Designing a minibinder for a ParB/Sulfiredoxin domain-containing protein

A methionine, set among strands that also carry a tyrosine and a tryptophan, marks this site on a ParB/Sulfiredoxin domain-containing protein from Alphaproteobacteria. Every structure and outcome here is computed; none comes from measurement.

Target sequence: MQTLKIKRYRVPVIGLQKHVDPLKGRLWGCDAITEAEIRTAVAARQFETEAWDSASANLQGPSGRDFHIRRVAHFVESGLPNDKHSIQLDLQRQPDGSEIGVMNGNHRIAAAIVRGDAHVEALLYVWDRVDISRLLPGAVET

Starting 66-residue binder: MKEAIKELQEYLKDLSDAEILQLVYEKSDYLKANGIPTSNPYDTYRYLVRLKEKANGDDSPSPFDD

Co-folded model of the target and the binder:
Amino acid sequence: MQTLKIKRYRVPVIGLQKHVDPLKGRLWGCDAITEAEIRTAVAARQFETEAWDSASANLQGPSGRDFHIRRVAHFVESGLPNDKHSIQLDLQRQPDGSEIGVMNGNHRIAAAIVRGDAHVEALLYVWDRVDISRLLPGAVET
Amino acid sequence: MKEAIKELQEYLKDLSDAEILQLVYEKSDYLKANGIPTSNPYDTYRYLVRLKEKANGDDSPSPFDD
Repeated sequence: MQTLKIKRYRVPVIGLQKHVDPLKGRLWGCDAITEAEIRTAVAARQFETEAWDSASANLQGPSGRDFHIRRVAHFVESGLPNDKHSIQLDLQRQPDGSEIGVMNGNHRIAAAIVRGDAHVEALLYVWDRVDISRLLPGAVET
Repeated sequence: MKEAIKELQEYLKDLSDAEILQLVYEKSDYLKANGIPTSNPYDTYRYLVRLKEKANGDDSPSPFDD
């Protein structure tokens, strides 16, 4: 039985990108989204201000792609909120072989990538014997 | 289903978010028996956290934006 702890970290985006890439679209079931498409949506002021949650399950798949573009564009324009809507990362091996799962915050991670942010704030869900420094070099507990 | 959800909410009320994630991974049969989809553990996690928040009277906007 493993112990699980939640810790808040400032995480280098470059390091996080080695594990997760929301713009590939796999988690949303759609074709990959390009940075150019996000920037085009920003320039056209096509923003989605409504949060994605389980009630929006019908946005999974190809028909939801435009929603996800507009949601990422929203965060590119307005910035990532510094509040209780934290990015949440599960530091556990995923079925696809990656070592980090995104429990919440895929749109914000995508936006941070497009913006070129150096860091994001995240809640890390840390299982016993997980080496945070190995998985996320340069991450600092806050 | 309504009674099962209320019983689940009472079970969840005192669990931390970390304990809820552990529940999702370790007790999938229990969750399935209570009618909770378990195919995507993070969807299940987010759903259960909202049930806990509602059980504790927290009607603030969802903290989730995945």

The binder meets the target with its second and third helices and its tail loop. Each mutant carries replacements in the binder and is compared with the reference, the best design so far.

Problem 1. Glu26, in helix 2, only grazes target Met1. What does p.Glu26Pro do?

Solution. Predicted affinity decreases sharply, and the starting design remains the reference. No reliable complex emerges, probably because proline, lacking a backbone NH, disrupts the helix.

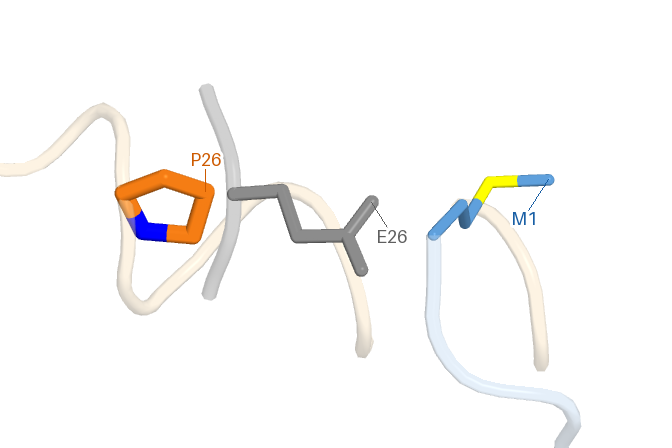
p.Glu26Pro near target Met1, with the old side chain gray, the new orange and target residues blue. Each close-up shows one of several predicted models, with close polar atoms joined by dashes; the description keeps to bonds found in a majority of the models.

Problem 2. Binder Asp17 skims target Ile6 and Tyr125, and binder Ala18 rests against target Leu4 and Ile6. Tyr42, in helix 3, hydrogen-bonds to target Asp90 and Gln94 and covers Gly101 through Met103. How do p.Asp17Phe, p.Ala18Ser and p.Tyr42Thr fare together?

Solution. The mutant is predicted to bind much more weakly and cannot be placed reliably. Losing the ring at 42 is a plausible cause, though not an isolated one.

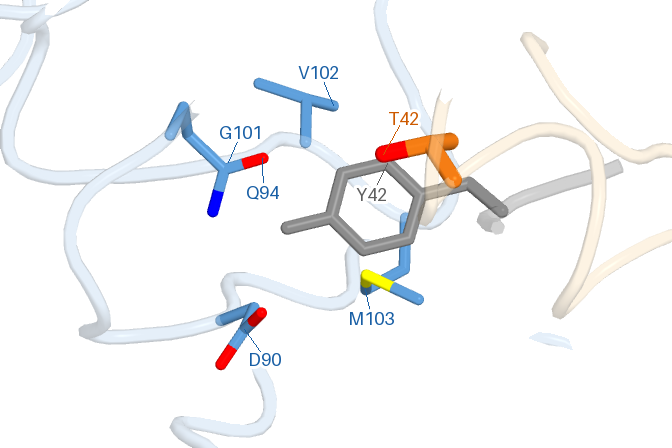
p.Tyr42Thr beside target Asp90, Gln94 and Met103.

Problem 3. Pro63, in the tail, brushes target Lys84, His85 and Asn104. What follows from p.Pro63Thr?

Solution. Predicted affinity increases, and this mutant becomes the reference. The threonine sits against target Asp83 and hydrogen-bonds to His85 and the Lys84 backbone. Its hydroxyl and backbone NH, both absent from proline, probably anchor the tail.

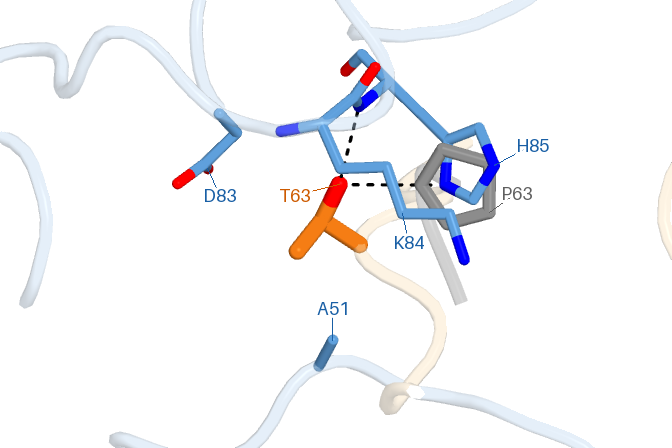
p.Pro63Thr beside target Asp83, Lys84 and His85.

Problem 4. Binder Thr63 now bonds to the target's Lys84–His85 loop. How does p.Thr63Tyr compare?

Solution. Predicted affinity decreases steeply. Tyrosine reaches target Ala51 but keeps only a backbone bond to His85, while binder Phe64 loses its own. The long side chain apparently carries its hydroxyl too far out.

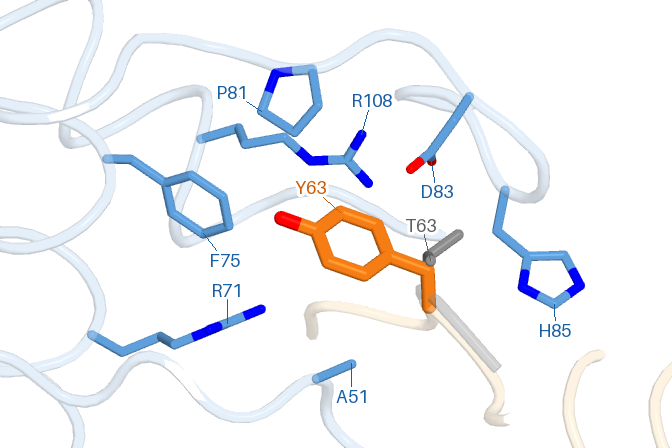
p.Thr63Tyr among target Ala51, Asp83 and His85.

Problem 5. Binder Glu10 has no lasting contact. In helix 3, Tyr42 bonds to target Asp90 and Gln94, and Tyr45 to target Gln88 and Tyr125. What comes of p.Glu10Gln, p.Tyr42His and p.Tyr45Trp?

Solution. Predicted affinity is essentially unchanged, so the reference stays. Histidine keeps the bond to target Asp90; tryptophan loses tyrosine's hydrogen bonds but still covers target Met103 and Tyr125. Other rings seem adequate at both positions.

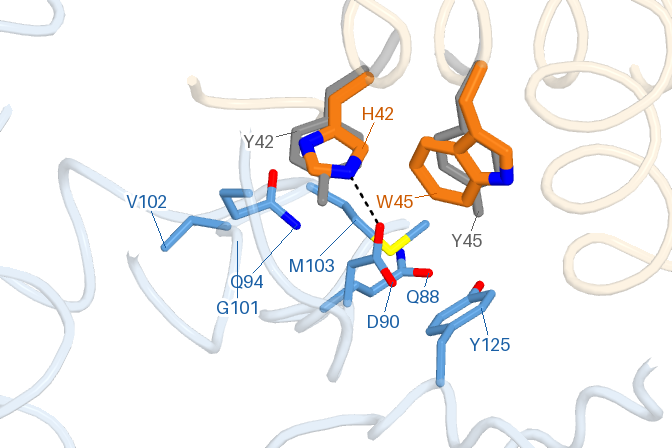
p.Tyr42His and p.Tyr45Trp near target Asp90, Met103 and Tyr125.

Problem 6. Binder Tyr42 also lies along target Gly101, Val102 and Met103. What does p.Tyr42His do alone?

Solution. The mutant is predicted to bind about as tightly and is not kept. Histidine retains target Asp90, Gly101 and Met103, suggesting that the Gln94 and Val102 contacts are dispensable.

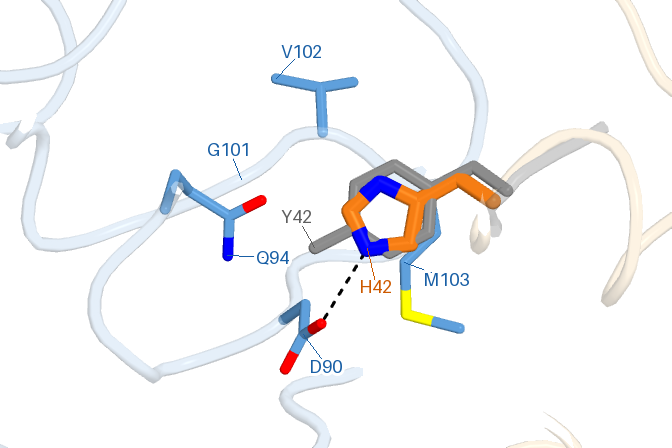
p.Tyr42His beside target Asp90, Gln94 and Met103.

Problem 7. Binder Tyr45 bonds to target Gln88 and Tyr125, binder Glu53 to target Lys84 and His85, and the binder's Asp66 backbone to target Trp28. What is the effect of p.Tyr45Arg, p.Glu53Gln and p.Asp66Asn?

Solution. Predicted affinity decreases. Arginine preserves the hydrogen bonds and asparagine adds others around target Val102 to Asn106, but binder positions 53 and 58 lose their salt bridges to target Lys84. That loss, or the missing ring at 45, may outweigh the gains.

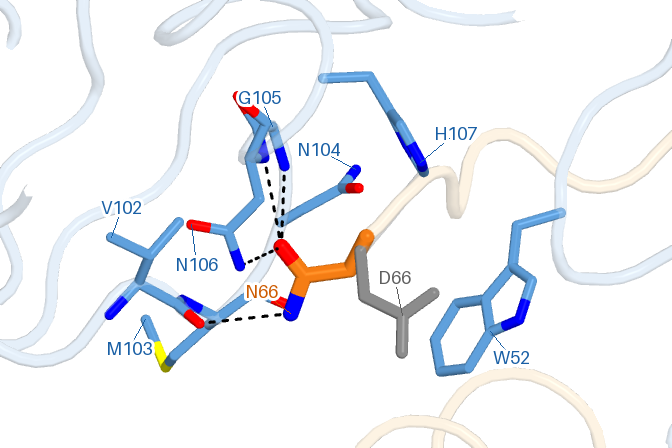
p.Asp66Asn near target Val102, Met103, Gly105 and Asn106.

Problem 8. Asp58, in the tail, forms a salt bridge with target Lys84. What happens with p.Asp58Asn?

Solution. A large decrease in predicted affinity results. Asparagine finds no stable partner, and binder Tyr25 and Tyr45 lose bonds to target Gln92 and Gln88. Since the side chain's size hardly changes, charge is probably what matters.

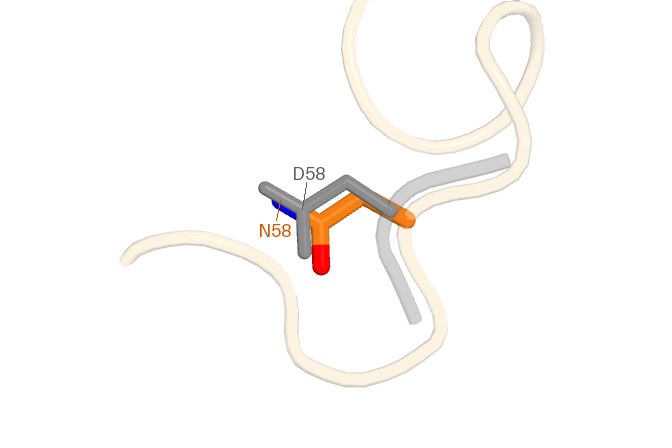
p.Asp58Asn, with the old binder overlaid on the new pose and no target residue close enough to draw.

Problem 9. Binder Ala18 meets target Leu4 and Ile6, binder Pro61 grazes target Lys84, and binder Asp66 bonds to target Trp28. How do p.Ala18Met, p.Pro61Ser and p.Asp66Gln fare?

Solution. This mutant is predicted to bind far more weakly. Methionine loses target Ile6, serine has no regular contact, and glutamine's backbone bonds to target His107 instead. Binder Leu21 also leaves target Leu4, so bulk at 18 may displace helix 2, though the other replacements could contribute.

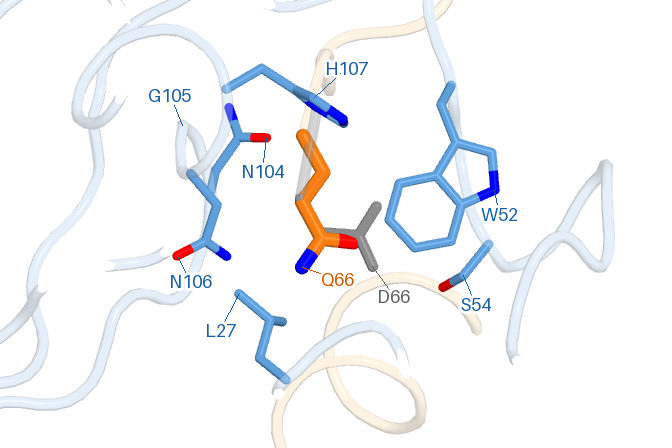
p.Asp66Gln near target Trp52, Asn106 and His107.

Problem 10. Binder Ala18 touches target Leu4 and Ile6, and binder Arg50 lies near the similarly charged target Lys84. Asp65, in the tail, pairs with target Arg71 and bonds to His107. What do p.Ala18Leu, p.Arg50Tyr and p.Asp65Asn do?

Solution. Predicted affinity decreases greatly. Leucine trades target Ile6 for Tyr125, tyrosine has no steady partner, and asparagine turns to target Trp52. Losing the salt bridge to target Arg71 may cost more than relieving the repulsion gains.

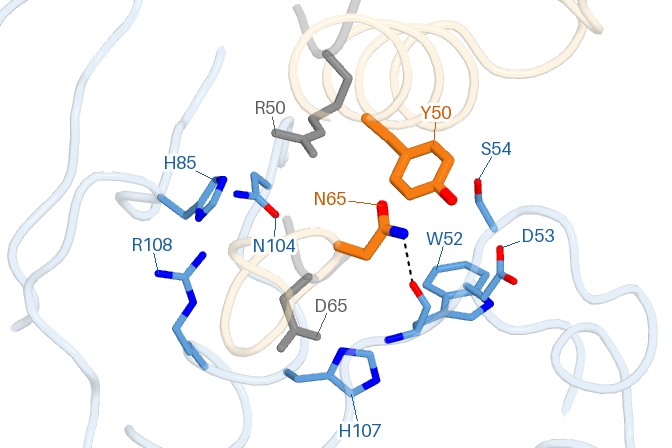
p.Asp65Asn and p.Arg50Tyr with target Trp52, His85 and Asn104.

Problem 11. Besides pairing with target Arg71, binder Asp65 leans on target Phe75. What about p.Asp65Val alone?

Solution. The mutant is predicted to bind much more weakly. Valine lies along target Ala51 to Ser54 with no salt bridge, and binder Ser60 and Thr63 lose bonds to target Lys84. Together with the asparagine mutant, this suggests that the carboxylate positions the tail.

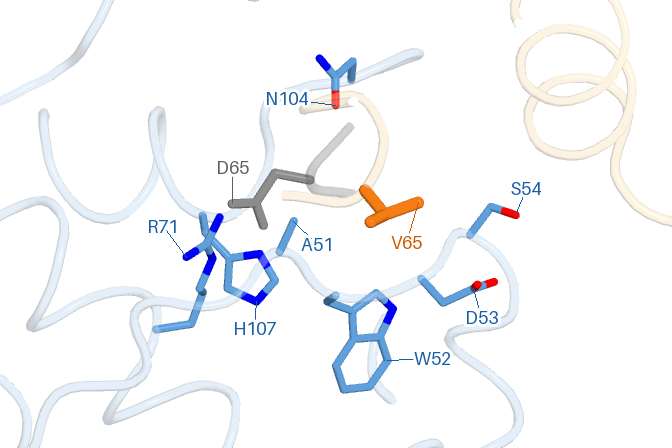
p.Asp65Val near target Ala51, Trp52 and Arg71.

Problem 12. In helix 2, Gln22 contacts target Gln2, Leu4 and Trp127, while binder Tyr25 bonds to target Asp90 and Gln92. Binder Asp66 holds target Trp28 through its backbone. What follows from p.Gln22Ile, p.Tyr25Lys and p.Asp66Pro?

Solution. Predicted affinity increases, and all three replacements enter the reference. Isoleucine rests on target Leu4 and Trp127, lysine forms a salt bridge with target Asp90 while keeping Gln92, and proline lies against target Trp52. Better matching of nonpolar surfaces and charges probably helps, but the contributions cannot be separated.

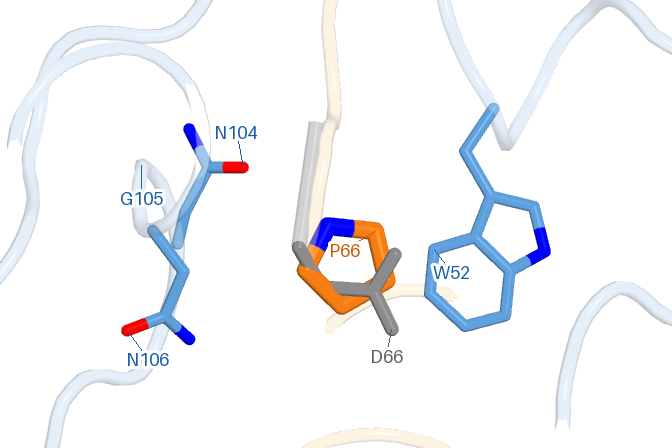
p.Asp66Pro beside target Trp52 and Asn106.

Problem 13. Binder Gln9 and Asn40 lack lasting contacts, while Tyr42 still bonds to target Asp90 and Gln94. How do p.Gln9Lys, p.Asn40Asp and p.Tyr42His compare?

Solution. Predicted affinity holds roughly level, and the reference stays. Histidine keeps target Asp90 and Met103, which again seems sufficient; the other new residues remain unengaged.

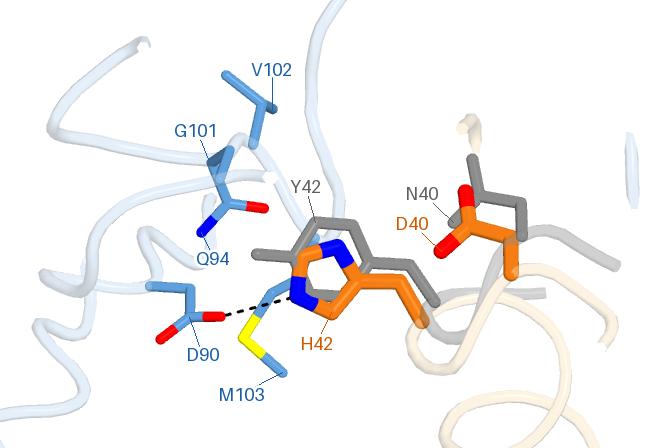
p.Tyr42His and p.Asn40Asp with target Asp90 and Met103.

Problem 14. Binder Lys32 and Thr44, in helices 2 and 3, have no regular target partner, unlike Tyr42 at target Asp90. What comes of p.Lys32Arg, p.Tyr42His and p.Thr44Ile?

Solution. The mutant is predicted to bind more weakly. Arginine skims target Pro95, isoleucine stays unengaged, and binder Ser62 loses its bond to target Ser54. Histidine was tolerated before, which points toward the other replacements, but the contacts offer no clear explanation.

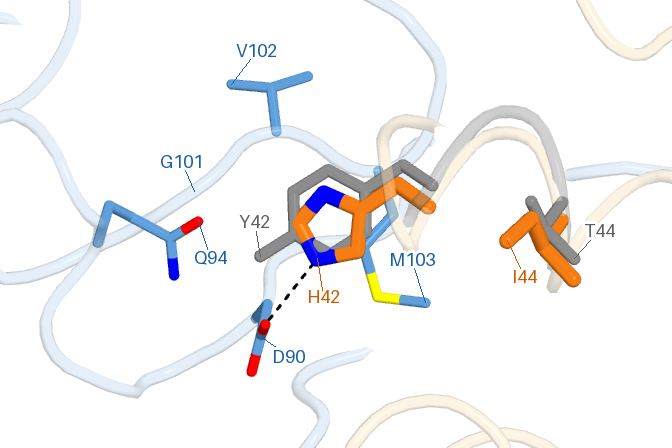
p.Tyr42His and p.Thr44Ile with target Asp90 and Met103.

Problem 15. Binder Ala18 and Leu21 together cover target Leu4, Ile6, Met103, Tyr125 and Trp127; binder Ser62 bonds to target Asp53 and Ser54. What do p.Ala18Leu, p.Leu21Phe and p.Ser62Glu do?

Solution. Predicted affinity decreases. The larger nonpolar residues reach further, but binder Lys25 loses its salt bridge, and glutamate approaches the negative target Asp53. Crowding, repulsion or both may be responsible.

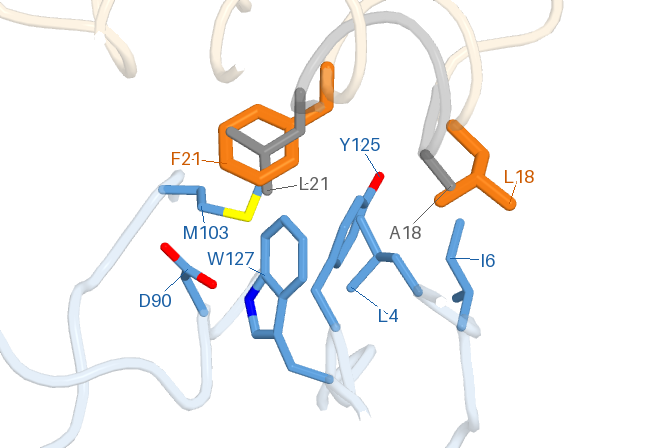
p.Leu21Phe and p.Ala18Leu against target Leu4, Asp90, Tyr125 and Trp127.

Problem 16. Binder Tyr45 hydrogen-bonds to target Gln88 and Tyr125 and lies over Met103. What is the effect of p.Tyr45Phe?

Solution. Predicted affinity stays about the same, and the reference keeps tyrosine. Phenylalanine loses the bonds but still covers target Met103 and Tyr125, so the ring apparently matters more than the hydroxyl.

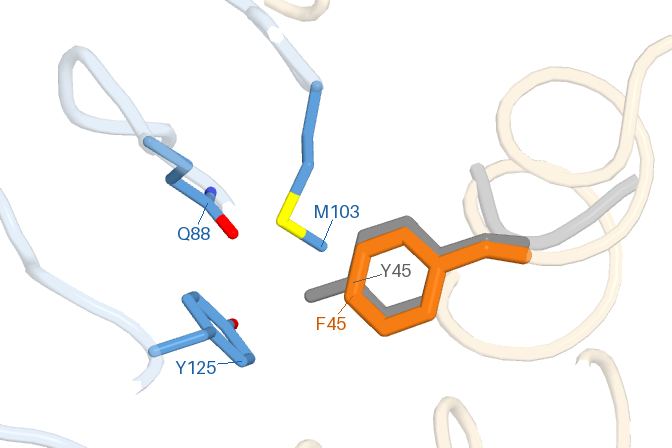
p.Tyr45Phe beside target Gln88, Met103 and Tyr125.

Problem 17. Binder Asp17 lightly touches target Ile6 and Tyr125, while binder Glu53 and Thr63 both hold target Lys84 and His85. How do p.Asp17Glu, p.Glu53Ala and p.Thr63Ile fare?

Solution. The mutant is predicted to bind far more weakly. The new glutamate bonds to target Tyr125, but alanine loses contact and isoleucine only brushes the target's Lys84–His85 loop. Stripping that loop of polar partners is the likely cause.

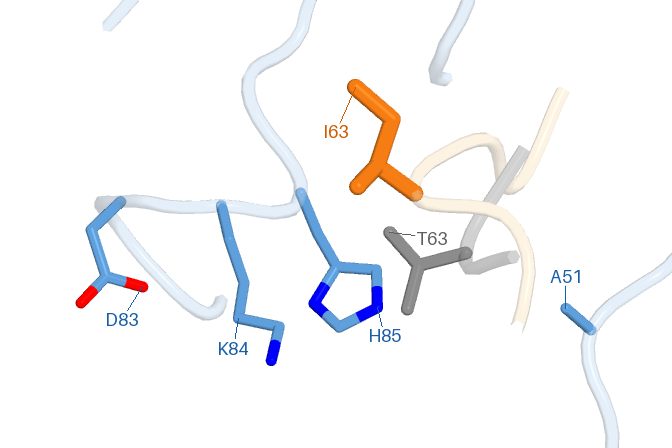
p.Thr63Ile beside target Asp83, Lys84 and His85.

The best design is mutant 12, carrying p.Gln22Ile, p.Tyr25Lys, p.Pro63Thr and p.Asp66Pro. It is predicted to bind far more tightly than the starting binder, through a confidently modelled interface.

Final sequence: MKEAIKELQEYLKDLSDAEILILVKEKSDYLKANGIPTSNPYDTYRYLVRLKEKANGDDSPSTFDP

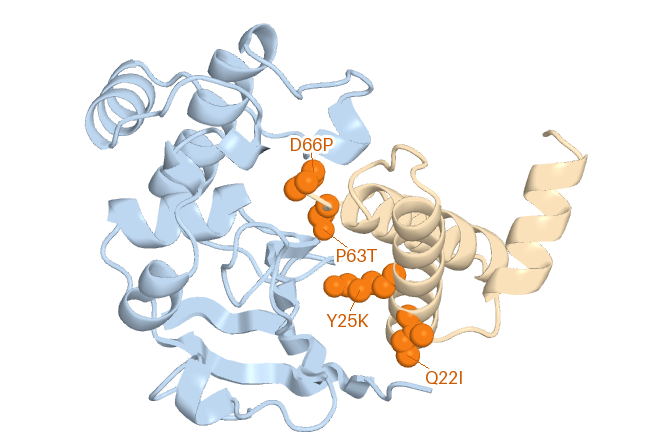
The final complex, with the target pale blue, the binder pale orange and side chains that differ from the start as orange spheres.

Against the target's strands, the predictions favor modestly sized nonpolar binder residues: alanine at 18, leucine at 21 and isoleucine at 22, with lysine at 25 facing target Asp90. These preferences rest on combined replacements. Around target Met103 they favor rings: tyrosine or histidine at binder position 42, and tyrosine, phenylalanine or tryptophan at 45.

Further along the binder, they favor threonine at 63, aspartate at 58 and probably glutamate at 53 for the target's Lys84–His85 loop, and aspartate at 65 for target Arg71. Proline at 66 appears to suit target Trp52. They argue against neutralizing those acids, putting bulky or nonpolar residues at 63 or placing proline at 26, and, less certainly, against bulk at 18 or an acid facing target Asp53.